# Side-chain substitutions in a minibinder against a Leptospira receiver domain

## The starting complex

The starting design was a 91-residue minibinder directed against a response regulator receiver domain protein from Leptospira interrogans.

Target sequence: MNFTNPSILIVDDEWLIAFNLQLSLQRLGYKIAGTARTADEALEMAERTNPDLILMDIRIEGELDGIQAAEKIQKKLDIPVIFMTAFADEETF

Starting binder sequence: SLLKAIYRIRANNGELGVPFLELEPNIDTLMKVVKKDVKDPKIVREAEREFDEIKEELREAKEEGDEEKIEEIKEKLLEVLEDIIEEDERQ

The predicted pose of the binder on its target:
């Protein structure tokens, strides 16, 4: 059985970026499970909504950055996390 | 498919206020998505070989500071992802 629309959680602390990404993905036919600004919000939302994919900005609000947030989420949930960045050449994975 | 979503976001990098999605820091996750989305095990095995090879090439190029080689490997990664999607869609 095929799902009609995959569900995506966006984690980014910049409201304009999160909003534009949501609109772009919705235009492509994807559901948006929500938007989160911190690691704790992202985990809580992922547990509640069980998205198919998480798009995570490396820089987010709070004590944990996006890489640390993904690690925290992946200890509890089997949901793929794809990282995004505002800078094309700032990659230290 | 989730692979196609990721590919489309990457193709629109820097457009319409969308942040950059680079593929190379996400190779391990891309492989997880391939295993979830792609049904043909032959395609999955080929993808795994290609991703493993790219990871080693990128690690070596970064260690040497070879910026030109790094860009070539990033382009190769995008081509590999595109090929996987096309092969999967033919099934």
């Amino acid at each position: 059985m095929n799902f009609t629309n995959p569900s995506i959680l966006i984690v980014d602390d910049e409201w304009l970026i999160a909003f534009n990404l949501q609109l772009s993905l919705q235009r492509l036919g994807y559901k948006i499970a929500g938007t989160a600004r911190t690691a704790d919000e992202a985990l809580e939302m992922a547990e509640r909504t069980n998205p198919d994919l998480i798009l995570m900005d490396i820089r987010i609000e709070g004590e944990l950055d996006g890489i640390q947030a993904a690690e925290k989420i992946q200890k509890k949930l089997d949901i793929p996390v794809i990282f995004m960045t505002a800078f094309a050449d700032e990659e230290t994975f | 498919s989730l692979l196609k979503a990721i590919y489309r976001i990457r193709a629109n990098n820097g457009e319409l206020g969308v942040p950059f999605l680079e593929l190379e820091p996400n190779i391990d996750t891309l492989m997880k998505v391939v295993k979830k989305d792609v049904k043909d095990p032959k395609i999955v095995r080929e993808a795994e070989r290609e991703f493993d090879e790219i990871k080693e090439e990128l690690r070596e190029a970064k260690e040497e500071g070879d910026e030109e080689k790094i860009e070539e490997i990033k382009e190769k990664l995008l081509e590999v992802l595109e090929d996987i999607i096309e092969e999967d869609e033919r099934q």

All structures were modeled rather than measured, so every effect on binding described here is a prediction.

The binder's first helix lay across a largely nonpolar patch, with Ala5 against target Tyr30, Ile6 against Leu53 and Ile82, Arg8 against Leu28, and Ile9 against Leu25 and Leu55. In the following loop, binder Phe20 and Asn26 hydrogen-bonded to the backbones of target Thr85 and Phe83, respectively. Thr29 and Val33, in the second binder helix, rested on target Pro80.

Each candidate was built from and compared with the incumbent, the best design up to that point. Substitutions are given in binder numbering.

## The first helix and the adjoining loop

The candidate A5L/K35R was favored by the calculation. Binder Ala5 had contacted only target Tyr30, whereas leucine also reached Pro6, Ile8 and Leu53 in a shifted pose. Position 35 had no steady target contact as either lysine or arginine. Fuller nonpolar packing was a plausible explanation, although the substitutions were not tested separately. Both were carried forward.

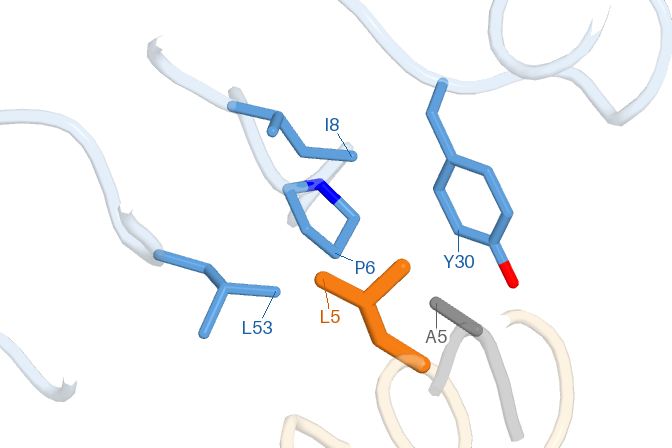
A5L beside target Pro6, Ile8, Tyr30 and Leu53, with the old side chain in gray, the new one in orange and target residues in blue. Only one of the repeated predictions is pictured each time, with dashes for its possible hydrogen bonds; some don't hold up in repeat predictions, and the text doesn't count them.

N13Q/L16Q was expected to reduce affinity. Binder Leu16 had packed against target Ser24, while glutamine hydrogen-bonded to Arg27 instead; position 13 stayed clear of the target. The pose moved and binder Ile6 left target Leu53, suggesting that the polar contact did not repay the lost packing.

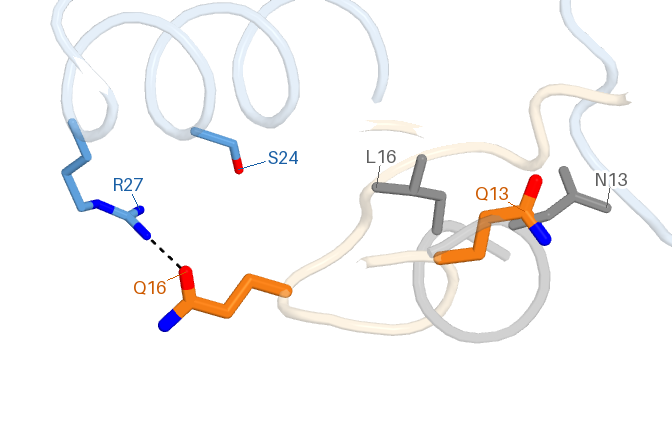
L16Q and N13Q with target Ser24 and Arg27, the old binder overlaid on the new pose.

L16Y/N26F was strongly disfavored, and no reliable complex could be modeled. Aromatic rings replaced both the binder leucine beside target Ser24 and the asparagine bonded to the backbone of target Phe83. Crowding or loss of that polar partner could have been responsible.

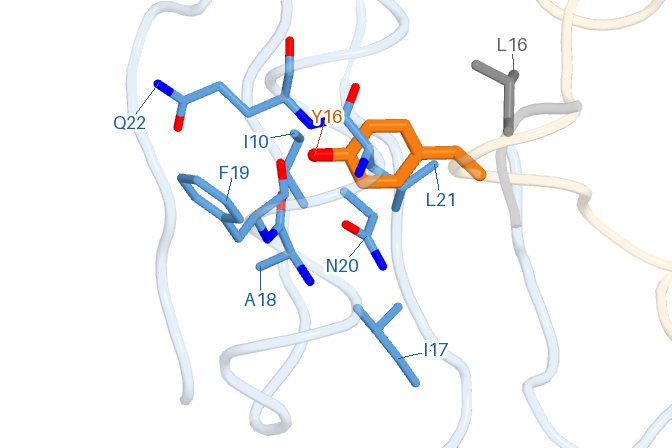
L16Y placed on the earlier pose, near target Ile17, Asn20 and Leu21.

F20A/L21D gave a poorer predicted binder. In the incumbent, binder Phe20 packed against target Ile82 and Met84, but alanine kept no lasting contact. Position 21 had none before or after. Removing the ring probably cost more than binder Glu22 recovered by meeting target Ile58 in the altered pose.

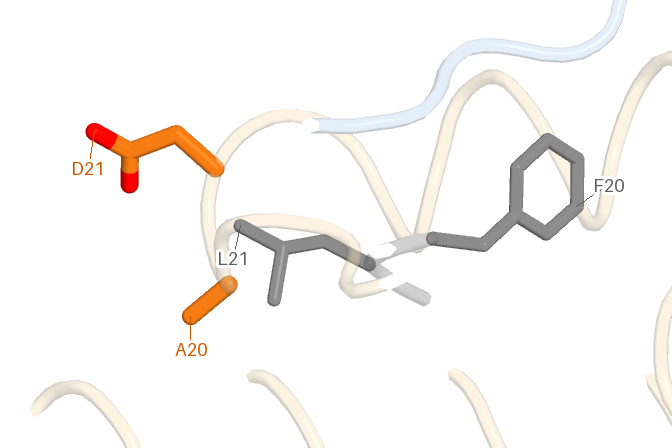
F20A and L21D, with the old binder overlaid on the new pose and no target residue near enough to draw.

The calculation also disfavored L5Y/I6L. Binder Tyr5 retained target Pro6, Ile8 and Tyr30 but no longer reached Leu53, and binder Leu2 lost target Asp52. Leucine at position 6 kept isoleucine's partners, target Leu53 and Ile82. Extra bulk at position 5 thus brought no extra packing, though either substitution might have caused the decline.

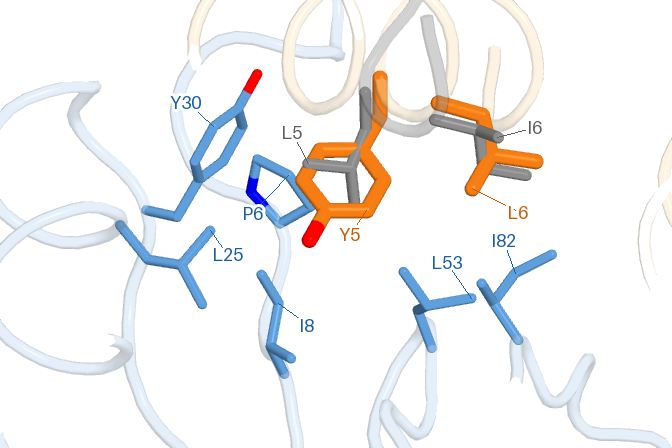
L5Y and I6L among target Pro6, Ile8, Tyr30, Leu53 and Ile82.

F20I/L21Y was expected to lower affinity. Binder Tyr21 gained packing against target Thr85 and Glu90, but Ile20 only grazed the Ile82 and Met84 surface that phenylalanine had covered. A short, branched side chain appeared to be a poor replacement for the broad ring.

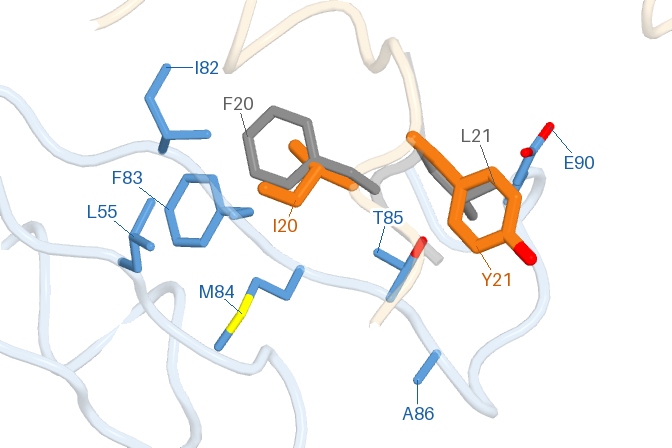
L21Y and F20I near target Ile82, Met84, Thr85 and Glu90.

P25F/N26Q was a much poorer predicted binder. Binder Phe25 added target Ala70 and Gln74 to proline's contact with Phe83. Binder Gln26 still bonded to the Phe83 backbone but lost target Ile82, and binder Thr29 lost its hydrogen bond to target Val81. Replacing a rigid proline and lengthening its neighbor may have displaced the loop.

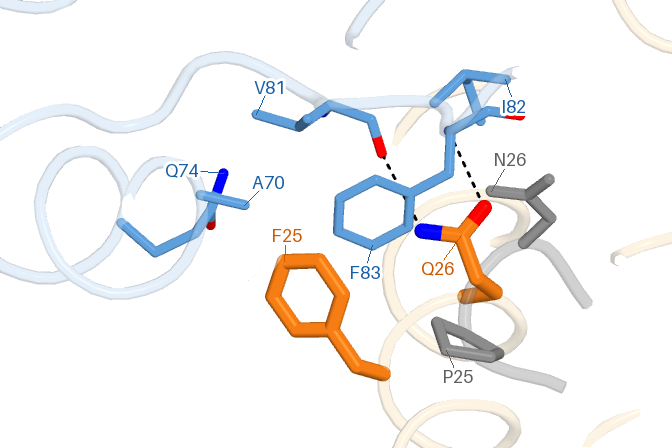
N26Q and P25F with target Ala70, Gln74, Ile82 and Phe83.

I9F/L21M was disfavored. Binder Phe9 reached target Leu21 as well as Leu25 and Leu55, while Met21 merely brushed target Ile82 and Phe83. The pose shifted, and binder Leu5 and Ile6 both left target Leu53, as though the larger ring had levered the helix out of its seat.

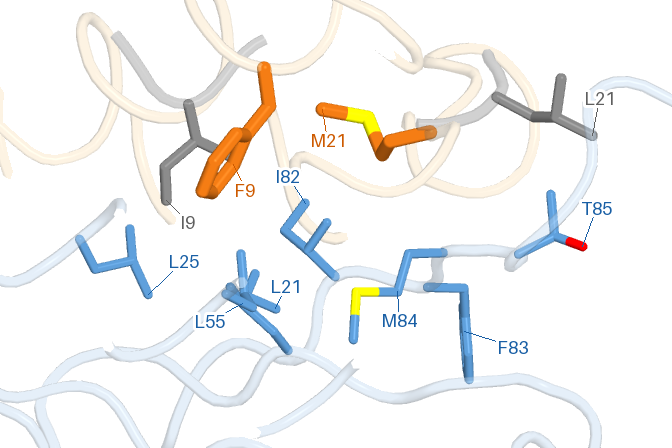
I9F and L21M with target Leu21, Leu25, Leu55, Ile82 and Phe83.

F20I/N26L was expected to reduce affinity sharply, yielding no dependable pose. Leucine resembles asparagine in size, but its side chain cannot hydrogen-bond to the backbone of target Phe83. Because binder Phe20 was replaced too, that chemistry could not be assigned sole blame.

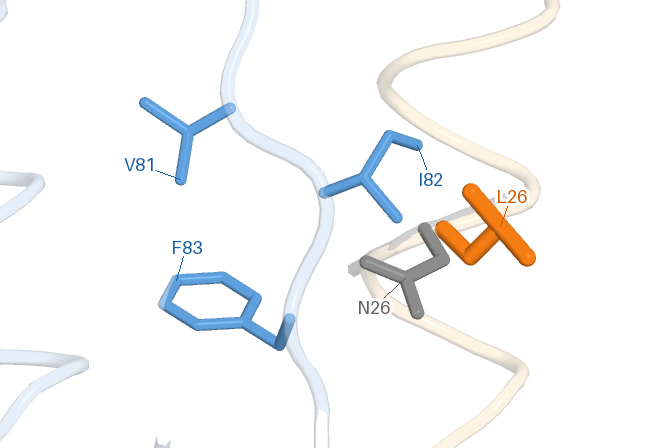
N26L placed on the earlier pose beside target Val81, Ile82 and Phe83.

## The helix face at target Tyr30 and the loop at target Phe83

L5S/R8H was a better predicted binder. Serine at binder position 5 kept target Pro6 and Tyr30 while giving up Ile8 and Leu53. His8 preserved arginine's packing and hydrogen bond with Tyr30 and added target Leu28. Binder Ile9 traded target Leu55 for Tyr30, and binder Asn12 reached Leu28. Closer packing around Leu28 and Tyr30 may have outweighed the loss of leucine, and the pair joined the incumbent.

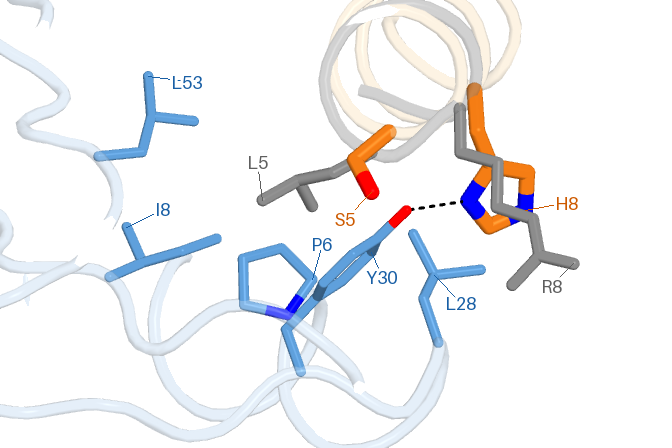
L5S and R8H with target Pro6, Ile8, Leu28, Tyr30 and Leu53.

E15Q/N26H was expected to enhance affinity. Binder position 15 remained marginal, with glutamine skimming target Ser24 and Leu28. His26 kept asparagine's packing on target Ile82 and Phe83 and its bond to the Phe83 backbone, and it also packed against Phe93. As the pose adjusted, binder Pro25 formed a backbone hydrogen bond with Phe93, although binder Thr29 lost its bond to target Val81. Histidine plausibly suited this site by combining a hydrogen-bonding group with a flat ring. Both substitutions were retained.

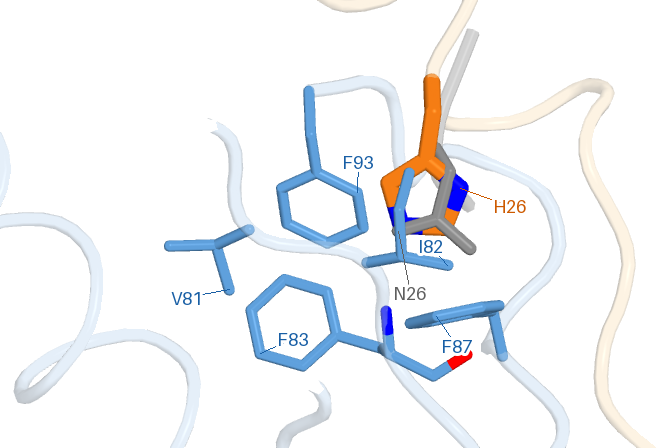
N26H with target Ile82, Phe83, Phe87 and Phe93.

I9V/D28N was heavily disfavored, with no trustworthy pose. Binder Ile9 had packed against target Leu25 and Tyr30, whereas Asp28 had scarcely met target Phe93. Shortening the isoleucine might have loosened the helix, but an effect of removing the aspartate's charge could not be excluded.

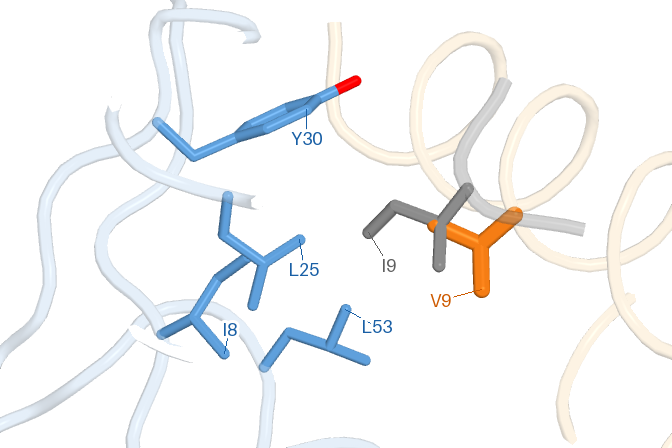
I9V placed on the earlier pose, among target Ile8, Leu25, Tyr30 and Leu53.

## The end of the first helix and the loop along the target's C-terminal segment

L16Q/I54L produced a far poorer predicted binder. In this incumbent, binder Leu16 packed against target Leu21, Ser24, Leu25 and Leu28; Gln16 offered only backbone-mediated hydrogen bonds with Ser24 and Arg27. Binder Phe20 also left target Thr85 and Ala86. Position 54, in the third helix, did not engage the target, so a polar residue on a leucine-rich surface was the more evident liability.

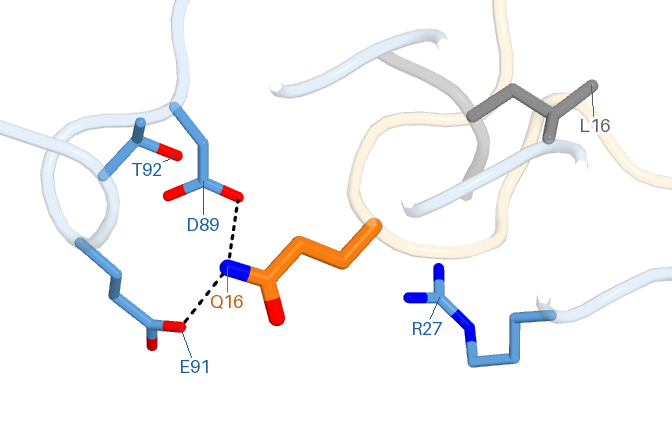
L16Q with target Arg27, Asp89, Glu91 and Thr92, the old binder overlaid on the new pose.

A large reduction in affinity was expected for P25R/I73L. Binder Arg25 bonded to the backbone of target Asp89 but lost proline's packing and backbone bond with Phe93. Binder Val18 and Phe20 slipped off target Met84 and Thr85, respectively, while position 73 remained out of contact. Proline may have been holding the loop in shape.

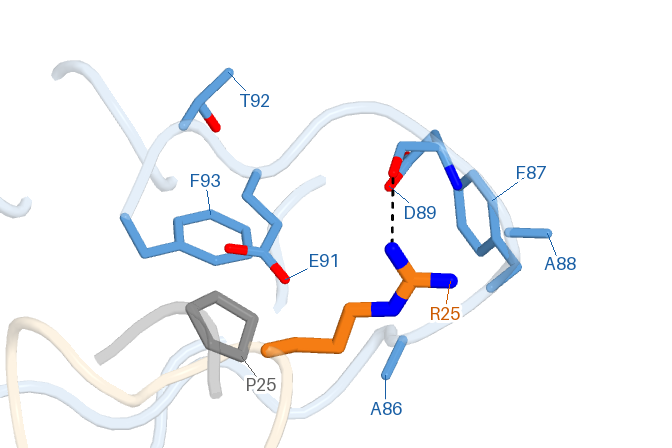
P25R near target Asp89, Glu91, Thr92 and Phe93.

H26N/D52N was disfavored. Restoring binder Asn26 preserved the bond to target Phe83 but removed the packing against Phe93. The backbone bond between binder Pro25 and Phe93 disappeared as well, and the return of binder Thr29's bond to target Val81 apparently did not compensate. Binder position 52 made no stable target contact in either form.

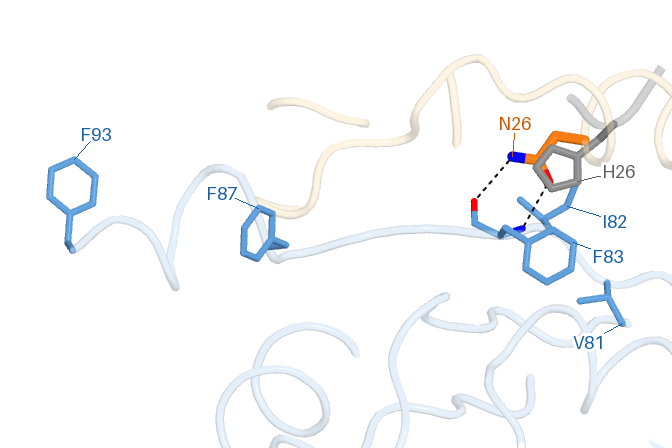
H26N beside target Val81, Ile82, Phe83 and Phe93.

N13Q/H26N was likewise a poorer predicted binder. Binder position 13 stayed away from the target, Asn26 again failed to reach target Phe93, and binder Phe20 lost target Thr85 and Ala86. Similar results from reversions with different partners supported a contribution from His26, without strictly isolating it.

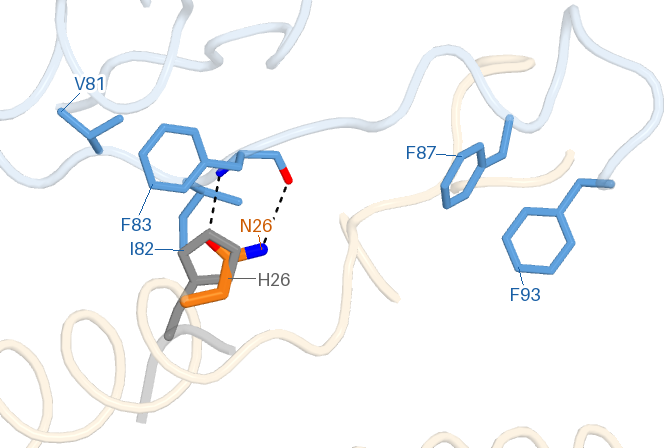
H26N with target Ile82, Phe83, Phe87 and Phe93.

L16Q/D40S was expected to weaken binding. Binder Gln16 exchanged leucine's broad packing for a backbone-mediated bond with target Ser24, and binder Val18 moved from target Met84 to Leu28. Position 40 lay outside the interface. The recurring decline with Gln16 pointed to a preference for leucine, although the contacts did not explain why it was smaller here than with I54L.

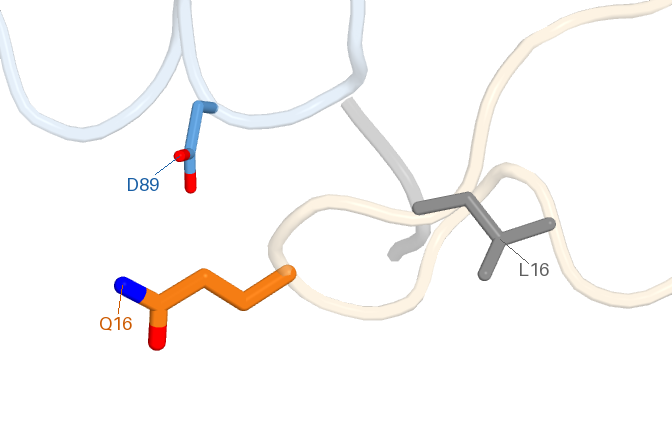
L16Q and target Asp89, with the old binder overlaid on the new pose.

The calculation strongly disfavored F20Y/L23Y. Binder Tyr20 lay against target Ala88 rather than Thr85 and Ala86, and Tyr23 lost leucine's faint contact with target Ile82. Binder Pro25 also detached from target Phe93. The added hydroxyl at position 20 or the extra bulk at position 23 may have repositioned the loop.

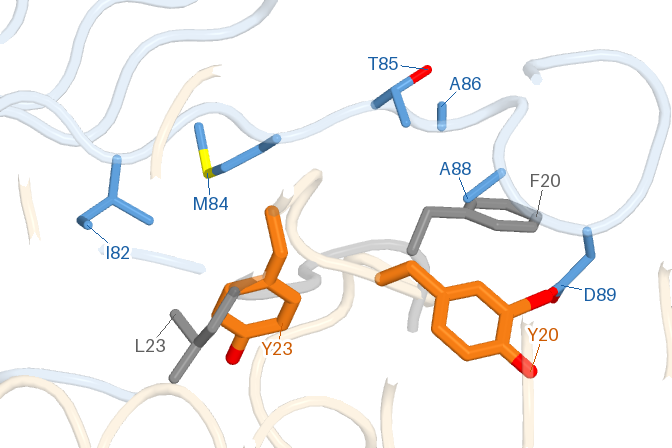
F20Y and L23Y near target Ile82, Thr85, Ala86 and Ala88.

P25I/H26S was a markedly poorer predicted binder. Binder Ile25 preserved both packing and the backbone bond with target Phe93, and added Ile82. Ser26, however, only skimmed target Glu91 and Thr92, abandoning histidine's packing and its bond to Phe83. Serine was probably too short to span the site, though losing proline's rigidity could also have mattered.

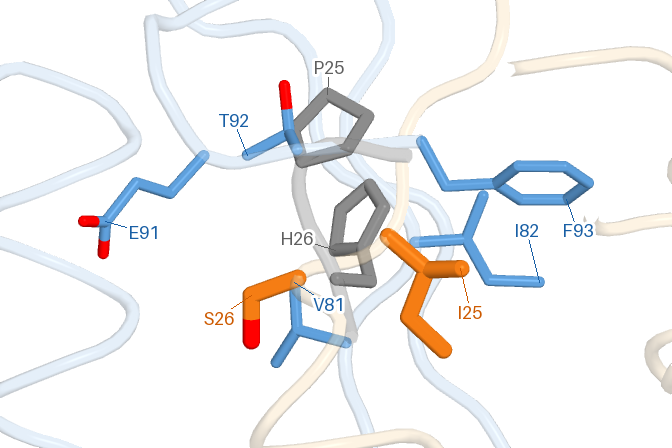
P25I and H26S with target Ile82, Glu91, Thr92 and Phe93, the old binder overlaid on the new pose.

## The resulting interface

The best design was the incumbent established by E15Q/N26H, which differed from the start by A5S/R8H/E15Q/N26H/K35R. It was a far better predicted binder than the starting design, and its interface was modeled with confidence.

Final binder sequence: SLLKSIYHIRANNGQLGVPFLELEPHIDTLMKVVRKDVKDPKIVREAEREFDEIKEELREAKEEGDEEKIEEIKEKLLEVLEDIIEEDERQ

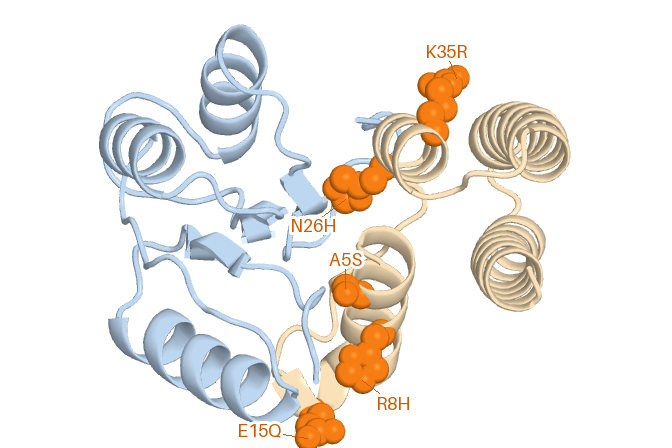
The whole final complex, with the target in pale blue, the binder in pale orange and side chains that differ from the start as orange spheres.

Because substitutions came in pairs, preferences at individual positions remained inferences. Along the first binder helix, the predictions favored medium-sized aliphatic residues: Ile6 against target Leu53, Ile9 against Leu25 and Tyr30, and Leu16 against Leu21, Ser24, Leu25 and Leu28. Binder position 5 did not need bulk when serine was paired with His8, which packed against target Leu28 and hydrogen-bonded to Tyr30.

In the binder loop, the predictions favored Phe20 against target Thr85 and Ala86, a rigid Pro25 against Phe93, and a residue at position 26 able both to pack and to bond to the Phe83 backbone, with histidine preferred among those tried. Binder Thr29 and Val33 on target Pro80, a salt bridge from binder Lys36 to target Asp78, and a bond from binder Lys62 to the backbone of target Asp89 added contacts whose importance went untested.

The calculations argued against glutamine or tyrosine at binder position 16, enlarging or shortening Ile9, replacing Phe20 or Pro25, and placing a purely nonpolar, very short, or long and flexible side chain at position 26. New contacts were generally not favored when they came at the expense of the existing seating of the helix and loop.